The starting design is a 121-residue nanobody (VHH) that sits against a mostly helical face of its target, a DUF982 domain-containing protein from Shinella.

Target sequence: MPTTHWNRKLGILLPGALRPRFIEDIGNAMYVLAELWPVTYGKAYQRALAFCARALEGRGSAVRARLAFIAAAREARVQIVS

Starting nanobody: DVQLQESGGGSVQAGGSLTLSCTASGLTGRILLSGWYRQAPGKERELIATIFVAGYIFYKDSVQGRFIITRDNTGDNTKSTVTLQMNRLKPEDTAVYYCNTLVGGTYERTWGQGTRVTVSS

Predicted structure:
């Protein structure tokens, strides 16, 4: 699949969730950032939105969007369980 | 400053259809997403549909198949219109419907003032 899909899914545990959520579609990653994320601020958060948006538009790297999402998770203290 | 204008609300009987519109003006950057939320009396506001940059779409399960979100950027990057076509309406769809937009650069969300939808049995 092209630049909107990660080769390996990324697991995260959102605050209050009983089970991990696994993400490999960048559209779903943007949904998680926009609607389920514990914060709506932060430099890594904004970069994750920007890189995911650019990847969805075909103007960016899926790999860089994944790395930016991971940095946003670390910033927000969202656990990664891949 | 980004401003949102909703329209299209009203009253219909169950089984009917309505089309909501949300026009964004004063855009300071690229729209990353636009969404429709609703709030029924005594309930929390809930997301029902989102359209992202590049046309990716998410629907809440309860409206999937009945509601259709679309975006029209008629070549003027200073304005954008997002519509929500609501079909096969049910009394449980009665709520105030809000549009919301996230714009890059500032990464601030802007909310509309809401438009009321009433579905009677």
């Amino acid at each position: 699949m092209p630049t909107t899909h990660w080769n390996r899914k990324l697991g995260i545990l959102l605050p209050g969730a009983l089970r991990p959520r696994f993400i490999e579609d960048i559209g779903n990653a943007m949904y998680v950032l926009a609607e389920l994320w514990p914060v709506t601020y932060g430099k890594a958060y904004q970069r994750a939105l920007a890189f995911c948006a650019r990847a969805l538009e075909g103007r960016g790297s899926a790999v860089r969007a994944r790395l930016a999402f991971i940095a946003a998770a670390r910033e927000a203290r969202v656990q990664i369980v891949s | 400053d980004v401003q949102l204008q909703e329209s299209g609300g009203g009253s219909v009987q169950a089984g009917g259809s309505l089309t909501l519109s949300c026009t964004a003006s004063g855009l300071t950057g690229r729209i990353l997403l636009s969404g429709w939320y609703r709030q029924a009396p005594g309930k929390e506001r809930e997301l029902i549909a989102t359209i992202f940059v590049a046309g990716y779409i998410f629907y809440k399960d309860s409206v999937q198949g009945r509601f259709i979100i679309t975006r029209d950027n008629t070549g003027d990057n200073t304005k954008s219109t997002v519509t929500l076509q609501m079909n096969r309406l049910k009394p449980e769809d009665t709520a105030v419907y809000y549009c919301n937009t996230l714009v890059g650069g500032t990464y601030e969300r802007t909310w509309g003032q809401g438009t009321r939808v009433t579905v009677s049995s």

Residues are numbered sequentially along each chain, not by an antibody scheme. All structures and outcomes here are computed rather than measured.

In CDR2, the nanobody's F52 and F58 lie against target Y31, with F52 also reaching M30. Its V53 and A54 cover the patch formed by target A53, L56 and E57, while its Y56 rests on target L56 and hydrogen-bonds to T4. In CDR3, L102 and Y107 meet target L49, and Y107 also touches Q46. The nanobody's R109 forms a salt bridge with target E35 and a hydrogen bond to the backbone of A34.

From the framework, Y37 hydrogen-bonds to target E35, and L47 leans on target Y31 and E35. In CDR1, R30 pairs with target E57, close to the like charge of target R59. Each candidate is made from, and compared with, the reference: the best design so far.

## Candidate 1: F58->P

Predicted affinity for the target after F58->P is sharply reduced. The nanobody's F58 lies against target Y31, whereas the proline variant has no reliable placement on the target. Proline removes the aromatic ring and also restricts the backbone, and either could be responsible.

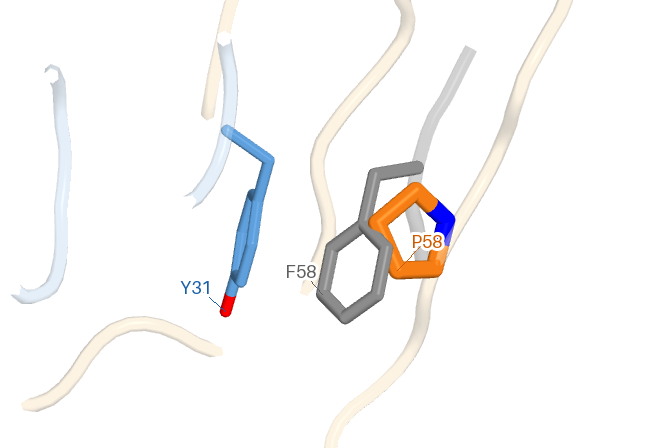
Close-up of F58->P beside target Y31, with the old side chain in gray, the new one in orange and the target in blue. Throughout, dashed lines are the polar contacts of just the one model drawn; the text counts only contacts that most of the models share.

## Candidate 2: L102->F/Y107->K

There is reason to expect that L102->F/Y107->K makes binding much weaker. Both original side chains rest on target L49, and without them the model cannot settle on a bound arrangement. Extra bulk at 102 or a charge at 107 might suit this hydrophobic spot poorly, but the two effects cannot be separated.

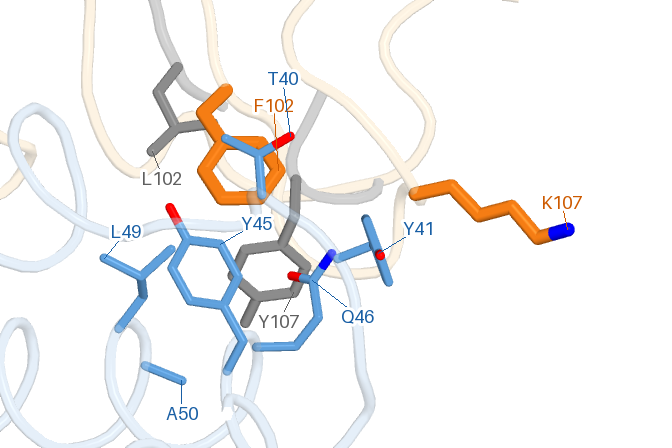
Close-up of L102->F/Y107->K with target Y45, Q46, L49 and A50 among the nearby residues.

## Candidate 3: Y107->S

According to the structural model, Y107->S greatly decreases binding. The tyrosine covers target Q46 and L49, while the serine variant yields no trustworthy complex. Serine offers a hydroxyl but little surface, which suggests that the body of the ring is what matters.

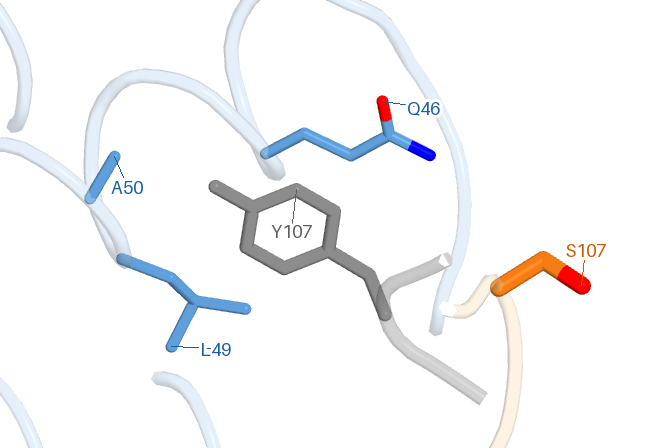
Close-up of Y107->S, laid onto the earlier design's pose, with target Q46, L49 and A50.

## Candidate 4: F52->L/Y107->F

With F52->L/Y107->F, predicted affinity increases relative to the reference. The nanobody's L52 keeps target M30 and exchanges Y31 for G27, while F107 holds Q46 and L49 without a hydroxyl. Elsewhere, the nanobody's L33 gains contact with target A34 and its T50 with target Y31, and its Y56 leaves target T4.

The smaller leucine may let CDR2 settle differently, but neither mutation is tested alone, so the credit belongs to the pair. Both are carried forward in the new reference.

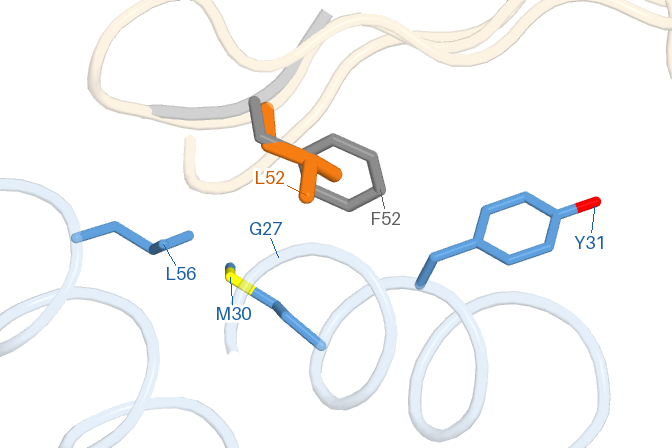
Close-up of F52->L with target G27, M30, Y31 and L56.

## Candidate 5: Y56->W

The Y56->W variant's modelled grip on the target is tighter than before. In the reference, this CDR2 tyrosine now hydrogen-bonds to target D25 and lies against D25 and G27. Tryptophan preserves the hydrogen bond and spreads across target G27, N28 and Y31.

Its indole combines a donor with a broad, flat face, plausibly a good match for an aspartate beside the flat patch that a glycine leaves on a helix. W56 joins the reference.

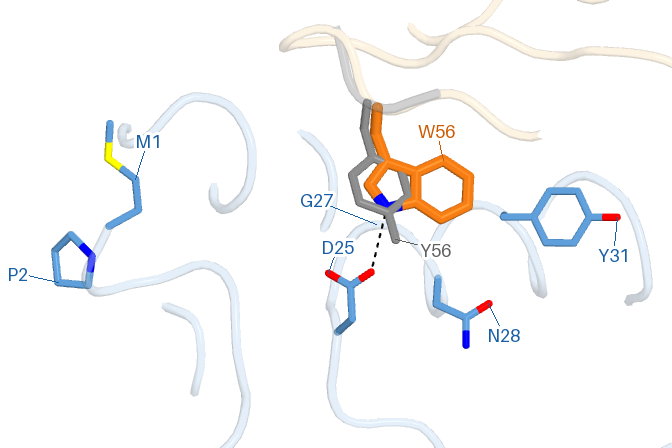
Close-up of Y56->W with target D25, G27, N28 and Y31 among the nearby residues.

## Candidate 6: V53->L

Binding after V53->L is predicted to be far worse than that of the reference. The CDR2 valine nestles against target A53, L56 and E57, and leucine loses L56 despite being larger. This suggests a site that is sensitive to size and shape, where hydrophobicity alone is not enough.

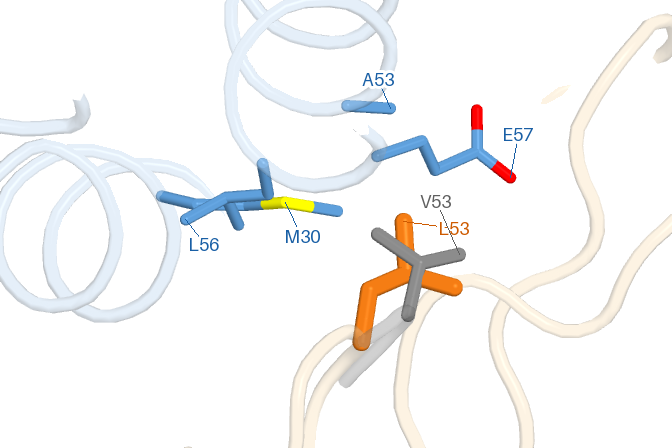
Close-up of V53->L with target M30, A53, L56 and E57.

## Candidate 7: L32->V

After L32->V, computed affinity is reduced. In CDR1, L32 only grazes target M30 and A53, and valine makes firmer contact with M30. The nanobody also gains a backbone hydrogen bond from T106 to target Q46 and a contact between F107 and target A50. These gains do not explain the decline.

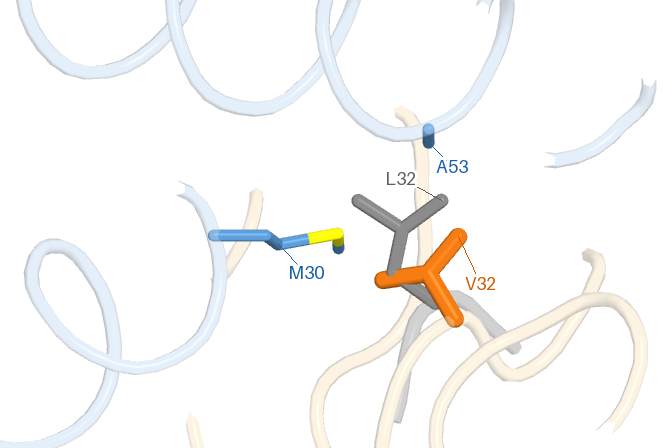
Close-up of L32->V with target M30 and A53.

## Candidate 8: F58->Y

We can expect F58->Y to make binding neither stronger nor weaker. Tyrosine lies against target Y31 just as phenylalanine does, and its hydroxyl finds no partner on the target. The ring appears to do the same job in both, and the reference keeps F58.

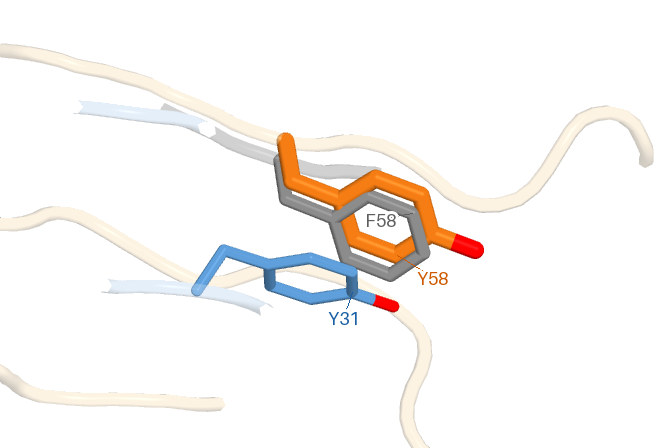
Close-up of F58->Y with target Y31.

## Candidate 9: R109->Q

In the structural model, R109->Q decreases binding severely. The shorter, neutral glutamine gives up the salt bridge to target E35 and the hydrogen bond to the A34 backbone, barely reaching A34 at all. Losing this charged anchor is the likely cause.

CDR2 changes too: the nanobody's W56 loses target D25, N28 and Y31, while its F58 picks up target G27 and N28. A mutation can alter contacts well beyond its own loop.

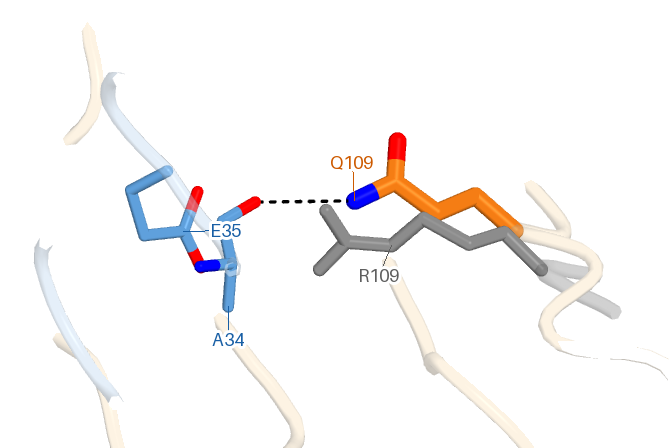
Close-up of R109->Q with target A34 and E35.

## Candidate 10: L32->I

For L32->I, predicted affinity decreases relative to the reference. Isoleucine turns light contact with target M30 and A53 into closer packing, and the nanobody's L52 gains target L56. Again, the contacts do not account for the result. Valine and isoleucine both branch at the beta carbon, so one possibility is that CDR1 accommodates that shape poorly.

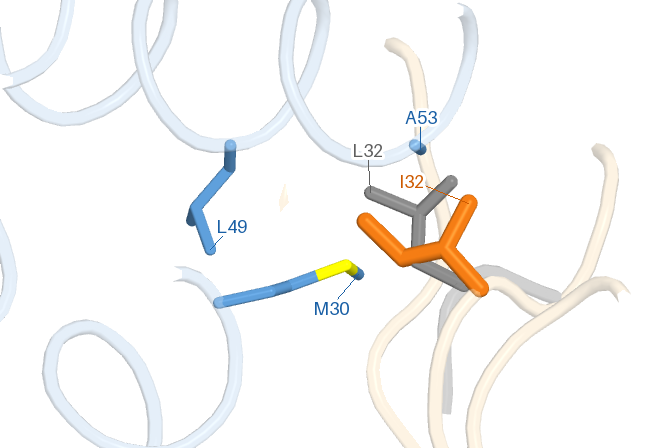
Close-up of L32->I with target M30, L49 and A53.

## Candidate 11: F107->S

The F107->S variant's predicted hold on the target is much looser than before. Phenylalanine covers target Q46 and L49, while serine merely brushes T40 and Q46. The nanobody's W56 also trades target D25, N28 and Y31 for L56, and its F58 gains target G27 and N28. Serine has now fared badly in two backgrounds, supporting the need for a large side chain at 107.

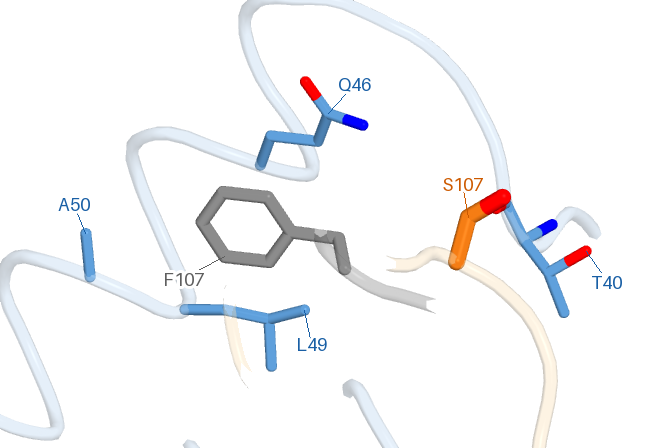
Close-up of F107->S with target T40, Q46, L49 and A50.

## Candidate 12: L52->D/V53->I

Modelled binding after L52->D/V53->I is worse than that of the reference. Leucine sits against target G27 and M30, but aspartate makes only glancing contact with these and L56. Isoleucine keeps target L56 and E57 and loses A53, while the nanobody's L33 and T50 gain target E35. A charge beside methionine and extra bulk at 53 are both plausible costs, and this candidate cannot tell them apart.

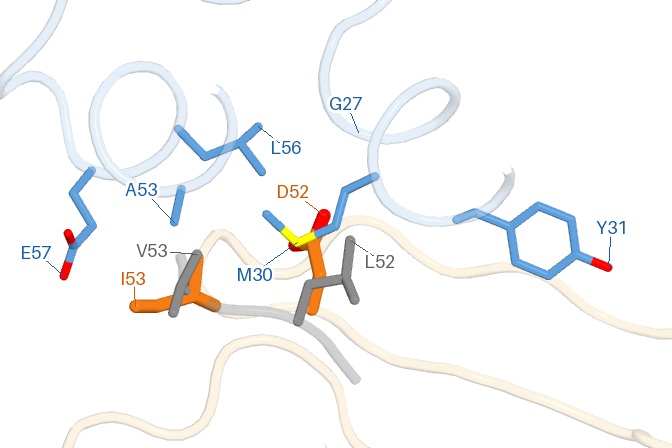
Close-up of L52->D/V53->I with target G27, M30, Y31, A53, L56 and E57.

## Candidate 13: F107->L

Expected affinity after F107->L is reduced. Leucine retains target Q46 and L49 and adds Y45, and the nanobody's V53 gains target M30, so lost partners are not the explanation. The penalty is milder than with serine, suggesting that hydrophobic bulk does part of the job and a flat aromatic ring does it better.

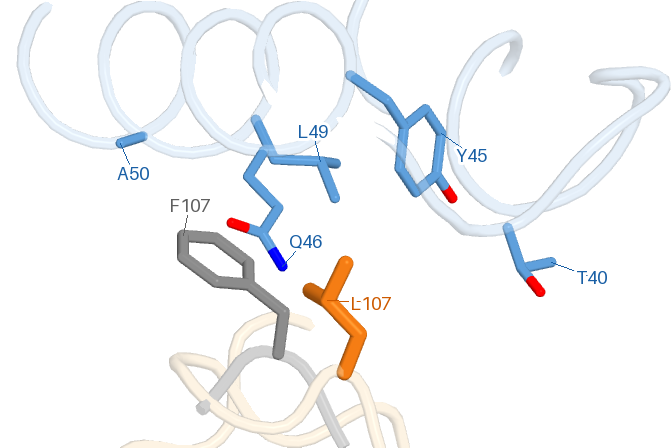
Close-up of F107->L with target T40, Y45, Q46, L49 and A50.

## Candidate 14: W56->F

There is reason to expect weaker binding with W56->F. Phenylalanine cannot hydrogen-bond to target D25, and it leaves G27, N28 and Y31 for target L56. The nanobody's F58 takes up target G27 and N28, apparently without making up the loss. Together with the tyrosine comparison, this suggests that position 56 benefits from tryptophan's combination of breadth and a donor.

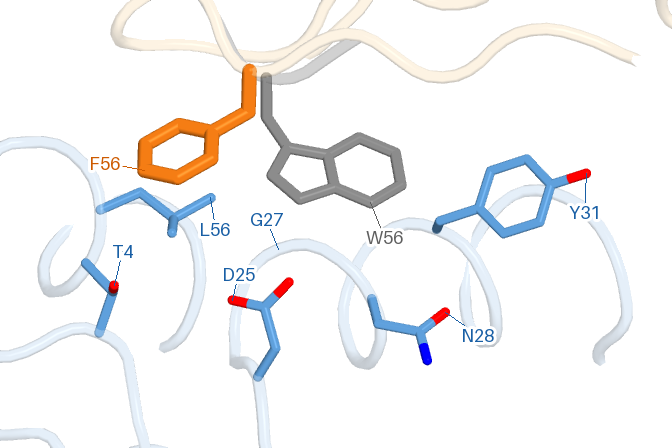
Close-up of W56->F with target D25, G27, N28, Y31 and L56 among the nearby residues.

## Candidate 15: T106->S

According to the model, T106->S decreases binding. Either side chain at this CDR3 position only skims target Q46. The visible change is in CDR2, where W56 leaves target D25, N28 and Y31 for T4 and L56, and F58 gains target G27. That rearrangement may be the cost, though the contacts do not show how removing a methyl group would cause it.

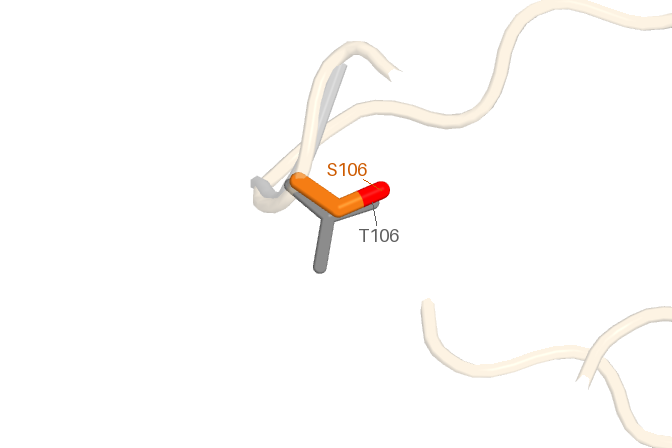
Close-up of T106->S, with no target residue close enough to be drawn.

## Candidate 16: V53->H

With V53->H, computed affinity falls far below that of the reference. Histidine keeps target E57 but loses the nonpolar A53 and L56 that valine touches. Every replacement tried here is larger than valine and gives up part of this patch, which points to a site made for a compact, nonpolar side chain.

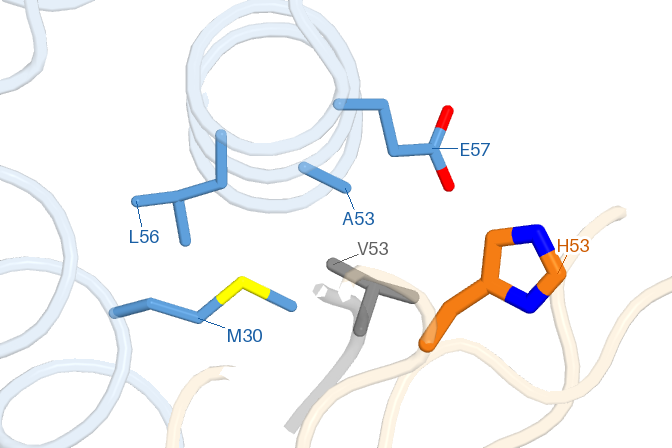
Close-up of V53->H with target M30, A53, L56 and E57.

## Candidate 17: F58->H

The F58->H variant's predicted grip on the target is tighter than before. Histidine still lies against target Y31 and now also hydrogen-bonds to it. Phenylalanine and tyrosine supply only the ring contact, so the likely advantage is a polar atom within the ring, placed where Y31 can use it. H58 is carried into the reference.

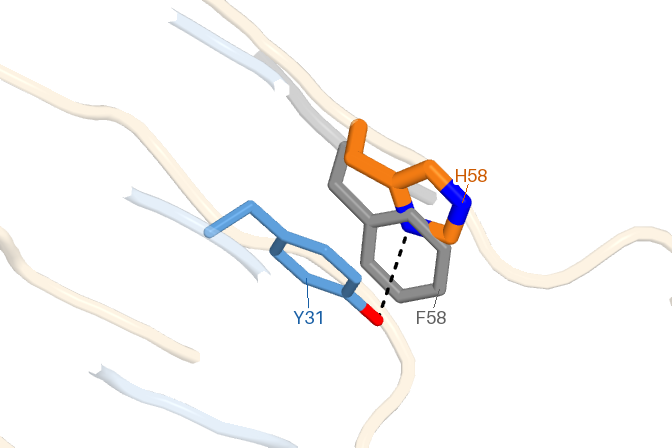
Close-up of F58->H with target Y31.

## Candidate 18: V103->L

Binding after V103->L is predicted to be on par with that of the reference. Neither side chain at this CDR3 position makes lasting contact with the target, which probably explains the indifference. The nanobody's L33 loses target A34 at no evident cost, and the reference keeps V103.

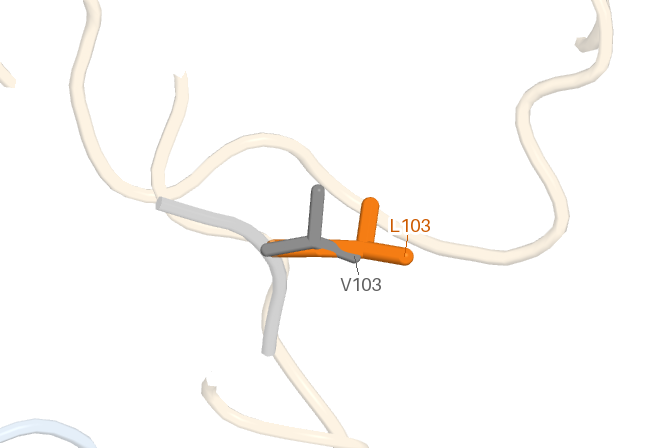
Close-up of V103->L, with no target residue close enough to be drawn.

## Candidate 19: R109->Y

Predicted affinity after R109->Y is greatly reduced. Tyrosine preserves the hydrogen bond to the backbone of target A34, rests against T40 and hydrogen-bonds to Y45, but the salt bridge to E35 is gone. Glutamine loses the same bridge and also fares very poorly, suggesting that new neutral contacts do not replace the charge pair.

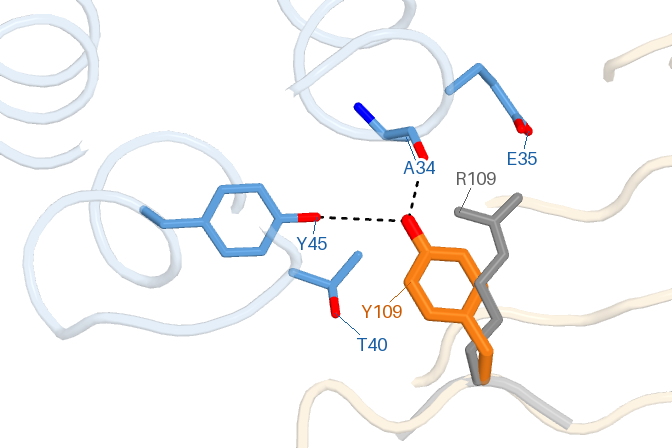
Close-up of R109->Y with target A34, E35, T40 and Y45.

## The final design

The best design is candidate 17, which carries F52->L/Y56->W/F58->H/Y107->F. Its interface is modelled with confidence, and it is predicted to bind far better than the starting nanobody.

Final nanobody: DVQLQESGGGSVQAGGSLTLSCTASGLTGRILLSGWYRQAPGKERELIATILVAGWIHYKDSVQGRFIITRDNTGDNTKSTVTLQMNRLKPEDTAVYYCNTLVGGTFERTWGQGTRVTVSS

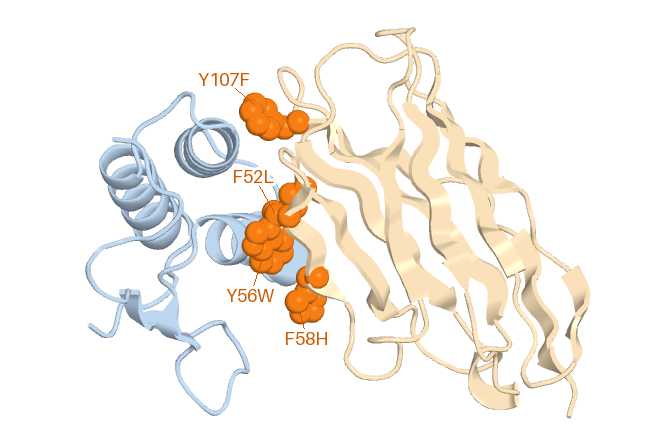
The whole final complex, with the target in pale blue, the nanobody in pale orange and the side chains that differ from the start as orange spheres.

## What this target wants

In CDR3, the predictions favor arginine at 109, paired with target E35 and the A34 backbone, and an aromatic ring at 107 over target Q46 and L49. In CDR2, they favor a compact valine at 53 against target A53, L56 and E57. Tryptophan does best at 56, bonding to target D25 and covering G27, N28 and Y31, and histidine does best at 58, both touching and hydrogen-bonding to target Y31.

Leucine at 52, against target G27 and M30, is favored together with F107, although their separate shares are unknown. The nanobody's R30, Y37 and L47 also contact the target but are untested, and its L102 is changed only as part of a pair.

The predictions argue against neutral replacements at 109, small or aliphatic ones at 107, larger ones at 53, phenylalanine at 56 and proline at 58. They also favor leaving the nanobody's L32 and T106 alone, since even conservative changes at these lightly touching positions lower predicted affinity. At this site, added contacts count for little if they come at the expense of the right shape or charge.